# Side-chain swaps in a minibinder against a Bacillus carrier domain

A serine at the start of a helix is the landmark of this site on a carrier domain-containing protein from Bacillus. Beside it lies a hydrophobic patch with acidic residues along its edge. The binder is a 66-residue helical minibinder. All structures and outcomes here come from modelling, and none has been checked by experiment.

Target: MTMDATPYDRFIKTIAFFSFINQNVTYINLLERSRGMNELTLTEVEEKIVQLVMNKLSLNEQPGRDDSLKALGLNSVQIVSFVISLEDTFHIAFEDEELHPDHFRTLDRLFTLVKNKLTKTL

Starting binder: NPPTPGDLARIRELREIIRTRGAAVAKKYGPDAARTVDKVVSVADKTYDIAYLEEIVSDLEELLAQ

Here is the predicted structure of the unmutated complex.
């Protein structure tokens, strides 16, 4: 068996990539556990929220932080369905006052809502 | 300001409409919609915000009209 640099190098890089991913996931979880907080960094929280919004509303591009999500289709019933997705994704439970539509008007408001909830569940 | 007796009567009426319309939405759209409807009804039973309750009714009726 020859140690061809291309196939062997590709295989080794693939293994190292998966090891790096596993290490980074574990490290992130340890940091979150040490703070008694969520499993994600704040930057990852915003990225995940955007993914959920775009999927929920079938958007092809990210809305601006101040764009009306209601105008894009996030009505009062859709907010409740979206809240279920947030709770499942971030392992949190919202209180009644946190479900008011004002919190879901824009990405900026939604980021604030979720970030505040994650810090309060400490 | 606490809700007036008229506000409470309207809230009770809206909550009943939401329960009825929510059941129809759950029947029309199936089990995944039923989970959302259960949460919507739970939220409606806990809020005293008439404008919010009316928005929920309007949105449920729109779903039924589709």
């Amino acid at each position: 068996m020859t140690m061809d640099a291309t196939p062997y190098d590709r295989f080794i890089k693939t293994i190292a990539f998966f090891s790096f991913i596993n290490q980074n996931v574990t490290y992130i979880n340890l940091l979150e556990r040490s703070r008694g907080m969520n499993e994600l960094t704040l930057t990852e929280v915003e990225e995940k929220i955007v993914q959920l919004v775009m999927n929920k509303l079938s958007l092809n591009e990210q809305p601006g932080r101040d764009d009306s999500l209601k105008a894009l289709g996030l009505n009062s019933v859709q907010i409740v369905s979206f809240v279920i997705s947030l709770e499942d994704t971030f392992h949190i439970a919202f209180e009644d006052e946190e479900l008011h539509p004002d919190h879901f008007r824009t990405l900026d408001r939604l980021f604030t809502l979720v970030k505040n909830k994650l810090t309060k569940t400490l | 300001n606490p809700p007036t007796p008229g506000d409470l009567a309207r809230i009770r009426e809206l909550r009943e409409i939401i329960r009825t319309r929510g059941a129809a939405v759950a029947k029309k759209y199936g089990p995944d919609a039923a989970r959302t409807v259960d949460k919507v009804v739970s939220v409606a039973d806990k809020t005293y915000d008439i404008a919010y309750l009316e928005e929920i009714v309007s949105d449920l009726e729109e779903l039924l009209a589709q």

At the outset, the binder's second helix lies across the target's Val80, Ile84 and Leu99, while its third covers Ser76, the landmark serine, and Val77. Each step makes its swaps in the running best, initially the starting binder, and is compared with it.

## Step 1: R35Y

The binder is changed by R35Y, with no net effect on predicted binding. Arg35, in helix 2, rests on the target's Ile84 and forms a salt bridge with Asp88. Tyrosine cannot form that bridge, so the tie hints that it is dispensable, although the variant has no reliable pose. Arg35 stays.

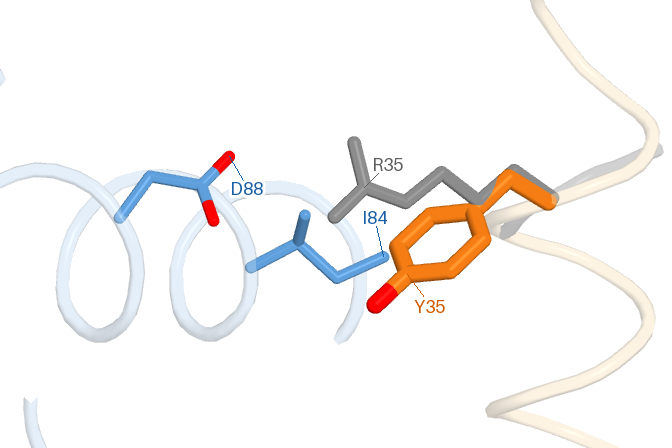
R35Y overlaid on the earlier pose, with the old side chain gray, the new one orange, and the target's Ile84 and Asp88 blue. Only one of the repeated predictions is pictured each time, with dashes for its possible hydrogen bonds; the text goes by what most predictions agree on, which may be fewer bonds.

## Step 2: V43W

Predicted affinity for the V43W variant goes down. Val43, in helix 2, sits against the target's Leu99. Tryptophan may be too bulky here, but its placement is uncertain. The swap is dropped.

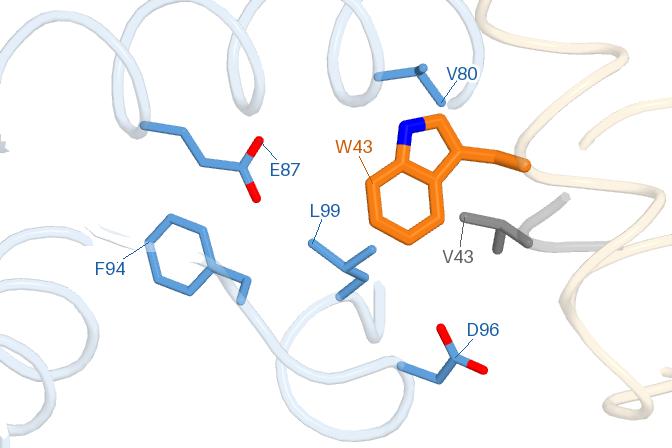
V43W with the target's Val80, Phe94, Asp96 and Leu99.

## Step 3: T36I+L60I

Against the running best, T36I+L60I comes out worse in the predictions. Thr36, in helix 2, touches the target's Val80 and Ser81, while Leu60, in helix 3, meets Val77. One swap removes a hydroxyl and the other moves a branch toward the backbone. The model cannot place the variant reliably, and either could be responsible. Neither is kept.

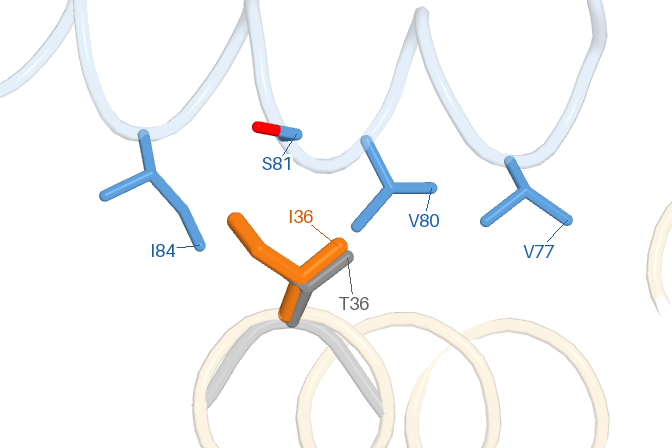
T36I overlaid on the earlier pose, near the target's Val80 and Ser81.

## Step 4: D49S

D49S is predicted to reduce affinity for the target. Asp49, in the loop between helices 2 and 3, only grazes the target's His100, and the variant has no dependable pose. The contacts therefore leave the loss unexplained. Asp49 stays.

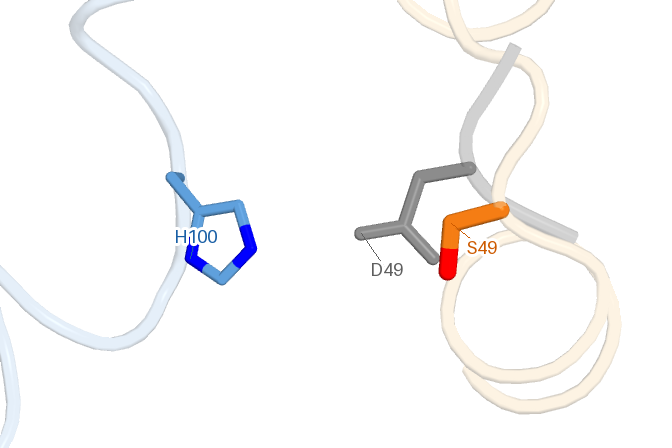
D49S beside the target's His100.

## Step 5: A9V+I56F

One would expect the A9V+I56F variant to bind much more tightly than the running best. Position 9, in helix 1, makes no lasting target contact with either side chain. In helix 3, Ile56 only brushes the target's Ser76 and Val77, whereas Phe56 packs against them and reaches Val80. The binder's Lys39 also picks up Ile84.

The ring plausibly fills an underpacked hydrophobic space, though a contribution from Val9 cannot be separated out. Both swaps enter the running best.

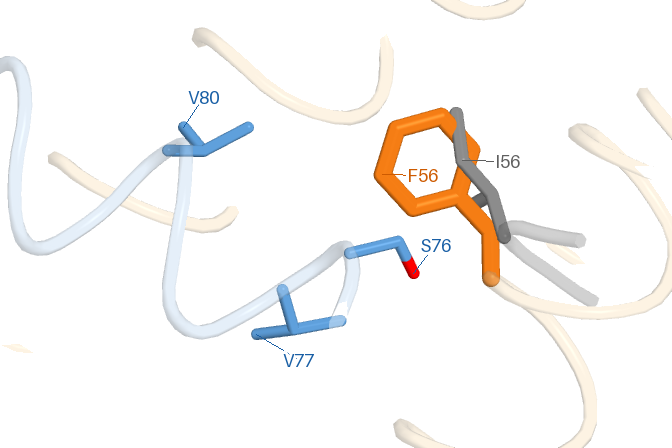
I56F with the target's Ser76, Val77 and Val80.

## Step 6: Y52H

With Y52H installed, the design is predicted to be a superior binder. Tyr52, in helix 3, lies against the target's Ser76 and Pro101, and the smaller His52 keeps only Pro101. Meanwhile, the binder's Asp49 gains a hydrogen bond to His100, and its Glu55 a backbone hydrogen bond with Ser76. The smaller ring may let these neighbors settle closer. His52 is carried forward.

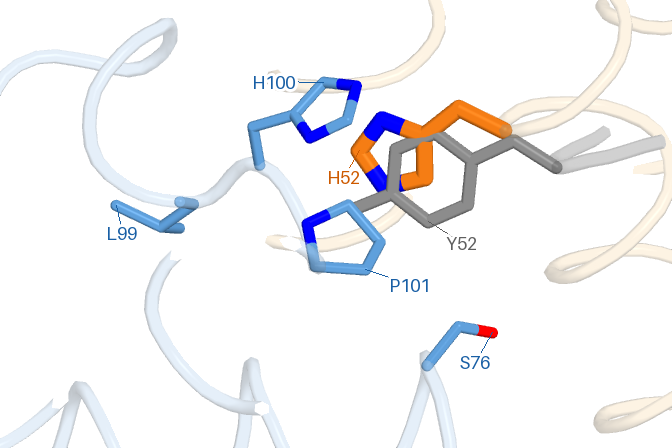
Y52H with the target's Ser76, His100 and Pro101.

## Step 7: R35E+K39A

The binder is changed by R35E+K39A, and predicted binding is impaired. Glu35 loses arginine's contacts with the target's Ile84 and Asp88. Lys39, one turn along helix 2, lies over Val80 and Leu99 and by now pairs with Glu87, whereas Ala39 hardly reaches Val80. Losing positive charge beside an acidic edge is a likely cause, along with lost packing, but each swap's share is unknown. Both are discarded.

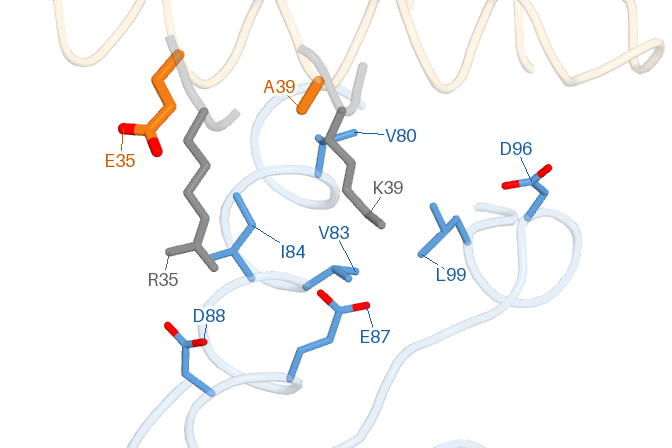
R35E+K39A with the target's Val80, Ile84, Glu87, Asp88 and Leu99.

## Step 8: L60P+L63F

Predicted affinity for the L60P+L63F variant falls sharply. Both helix 3 leucines originally cover the target's Val77. The variant docks differently, with Pro60 against Arg10, Lys13 and Thr14, and Phe63 against Phe17, Phe18 and Val77. Proline lacks the amide hydrogen a helix needs and may distort this one, although it is not tested alone. The leucines stay.

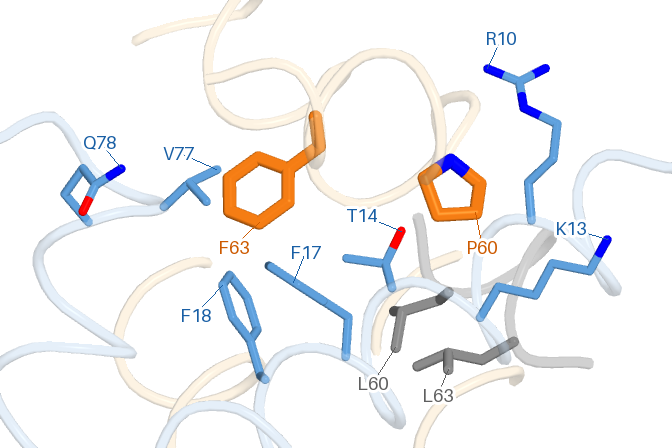
L60P+L63F with the old binder overlaid on the new pose, near the target's Arg10, Lys13, Thr14, Phe17, Phe18 and Val77.

## Step 9: K46M+L60Y

Against the running best, K46M+L60Y is modelled as far worse. Met46, in helix 2, still touches the target's Asp96 but loses lysine's salt bridge to it. Tyr60 stays on Val77, while the hydrogen bonds around Ser76 rearrange and the binder's Asp59 loses one to that serine. The missing charge, the larger ring or both could account for the drop. Neither swap is kept.

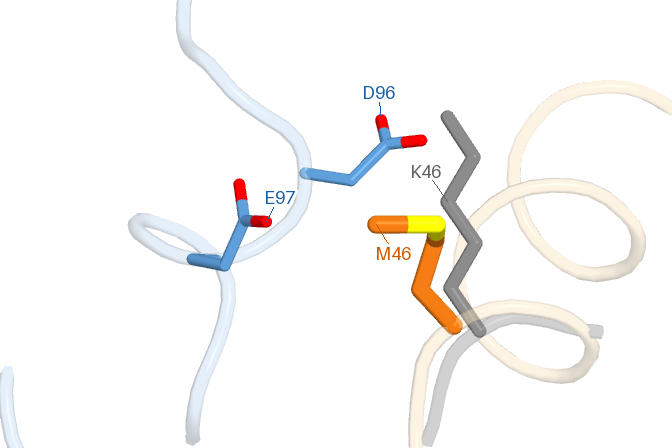
K46M with the old binder overlaid on the new pose, beside the target's Asp96 and Glu97.

## Step 10: R35D+E55Y

R35D+E55Y is predicted to reduce affinity greatly. Asp35 puts an acid where arginine paired with the target's Asp88, which could cause repulsion. Tyr55 replaces a glutamate that has a backbone hydrogen bond with Ser76 and, in the starting design, pairs with Lys70. No trustworthy pose emerges to distinguish these effects, and the running best stands.

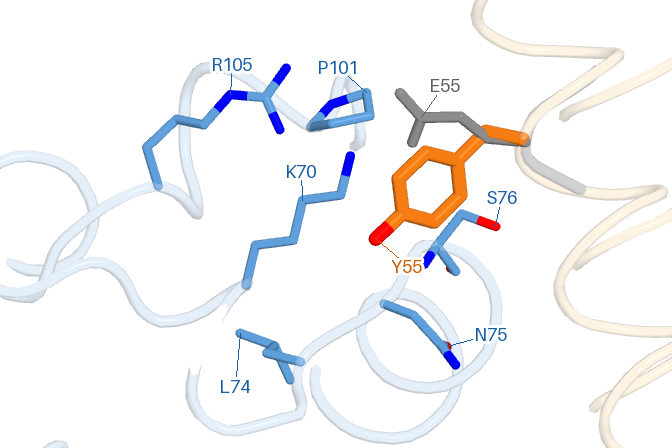
E55Y overlaid on the earlier pose, near the target's Lys70, Asn75 and Ser76.

## Step 11: D49L

One would expect the D49L variant to bind more weakly than the running best. Leu49 touches the target's His100 but cannot make aspartate's hydrogen bond, and the binder's Lys39 loses contact with Leu99. Serine also fared worse here before that bond appeared, so the carboxylate may help through its charge or by shaping the loop. Asp49 is retained.

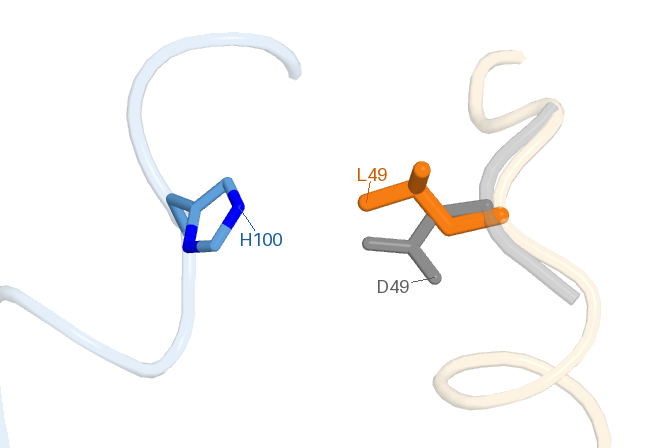
D49L beside the target's His100.

## Step 12: D59R

With D59R installed, the design is predicted to be a far inferior binder. Asp59, in helix 3, nestles against the target's Asn75 and Val77 and hydrogen-bonds to the backbone and side chain of Ser76. A short carboxylate suits the start of a helix, where backbone amides lack partners.

Arg59 lies on Phe17 instead, and the binder shifts, taking its Thr36 off Val80 and Ser81. This suggests that Asp59 anchors the pose. The swap is dropped.

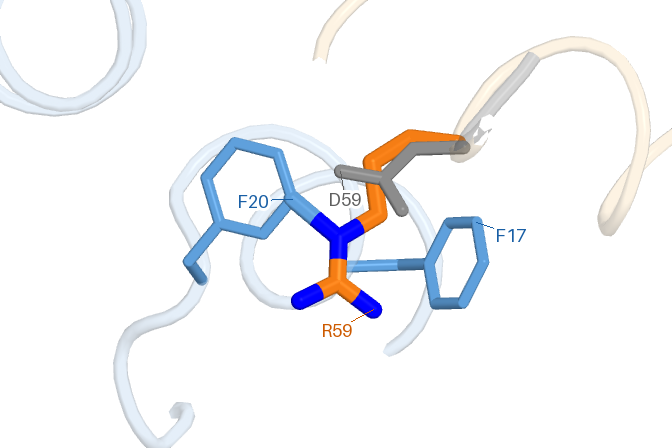
D59R with the old binder overlaid on the new pose, near the target's Phe17 and Phe20.

## Step 13: K39S+K46M

The binder is changed by K39S+K46M, and predicted binding is severely impaired. The swaps remove the helix 2 charges that pair with the target's Glu87 and Asp96, and serine is probably too short to cover Val80 and Leu99. The variant's pose is uncertain and neither swap is isolated, so this is an inference. Both lysines stay.

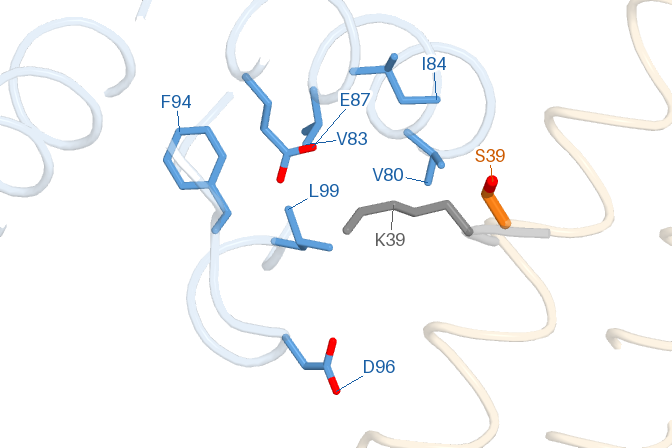
K39S with the target's Val80, Glu87, Asp96 and Leu99.

## Step 14: E55K+D59F

Predicted affinity for the E55K+D59F variant drops steeply. Both original acids hydrogen-bond with the target's Ser76. Phenylalanine cannot supply aspartate's side-chain bonds, and Lys55 may repel the target's Lys70. The result fits the D59R outcome, but the model finds no reliable pose and either swap may contribute. Neither is kept.

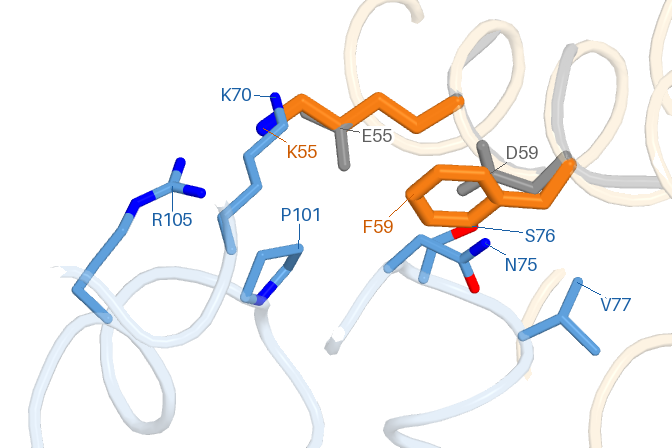
E55K+D59F overlaid on the earlier pose, near the target's Lys70, Asn75, Ser76 and Val77.

## Step 15: K39R

Against the running best, K39R comes out better in the predictions. Arg39 preserves lysine's packing on the target's Val80 and Leu99 and its salt bridge with Glu87. It adds a bridge to Asp96 and a hydrogen bond to the Phe94 backbone, while the binder's Val43 regains Leu99. The broad guanidinium group appears to suit this acidic edge because it can engage several partners at once. Arg39 joins the running best.

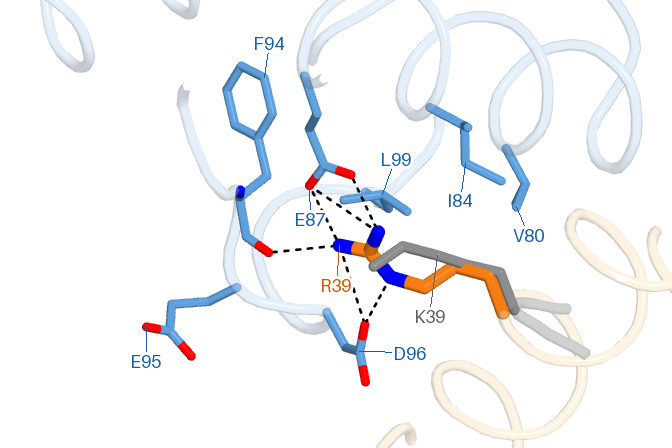
K39R with the target's Val80, Glu87, Phe94, Asp96 and Leu99.

## Step 16: R35F+V43A

R35F+V43A is predicted to reduce affinity for the target. Phe35 keeps contact with the target's Ile84 but gives up the Asp88 salt bridge. Ala43 only skims Asp96 and Leu99, which valine covers. Since R35Y was neutral in an earlier background, lost packing at position 43 is the likelier cause, though that remains unproven. Both swaps are discarded.

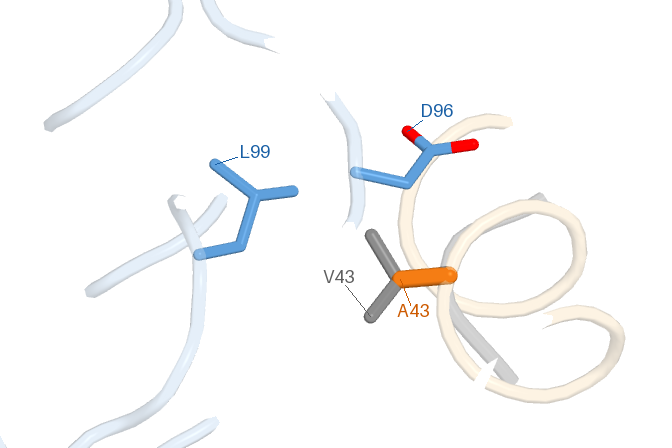
V43A with the target's Asp96 and Leu99.

## The overall best design

The best design carries A9V+K39R+Y52H+I56F. It is predicted to bind far better than the starting binder, and its interface is modelled with confidence.

Final binder: NPPTPGDLVRIRELREIIRTRGAAVAKKYGPDAARTVDRVVSVADKTYDIAHLEEFVSDLEELLAQ

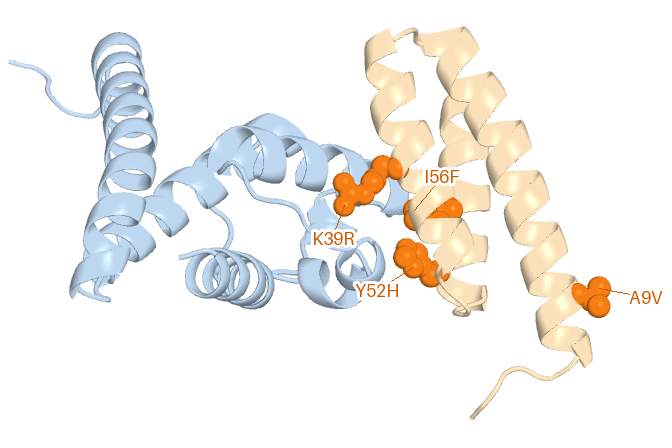
The whole final complex, with the target pale blue, the binder pale orange and the changed side chains as orange spheres.

## What this target wants

Around the target's Ser76, the predictions favor an aspartate at binder position 59, supported by Glu55, which also pairs with Lys70. They prefer histidine to tyrosine at position 52, against Pro101, and aspartate at 49, beside His100.

Over the hydrophobic patch, they favor Phe56, gained together with Val9, alongside Thr36, Val40 and Leu60. Position 43 appears to suit a medium-sized hydrophobic side chain against Leu99.

Along the acidic edge, they favor positive charge, most clearly Arg39 between the target's Glu87 and Asp96. Lys46 also pairs with Asp96, though it is only ever changed alongside another residue. Position 35 seems to tolerate tyrosine.

The predictions argue against arginine at 59, tryptophan at 43, and serine or leucine at 49. On the weaker evidence of paired swaps, they also discourage acids at 35, short side chains at 39 or 43, loss of the acid at 55, and proline or a bulky ring at 60.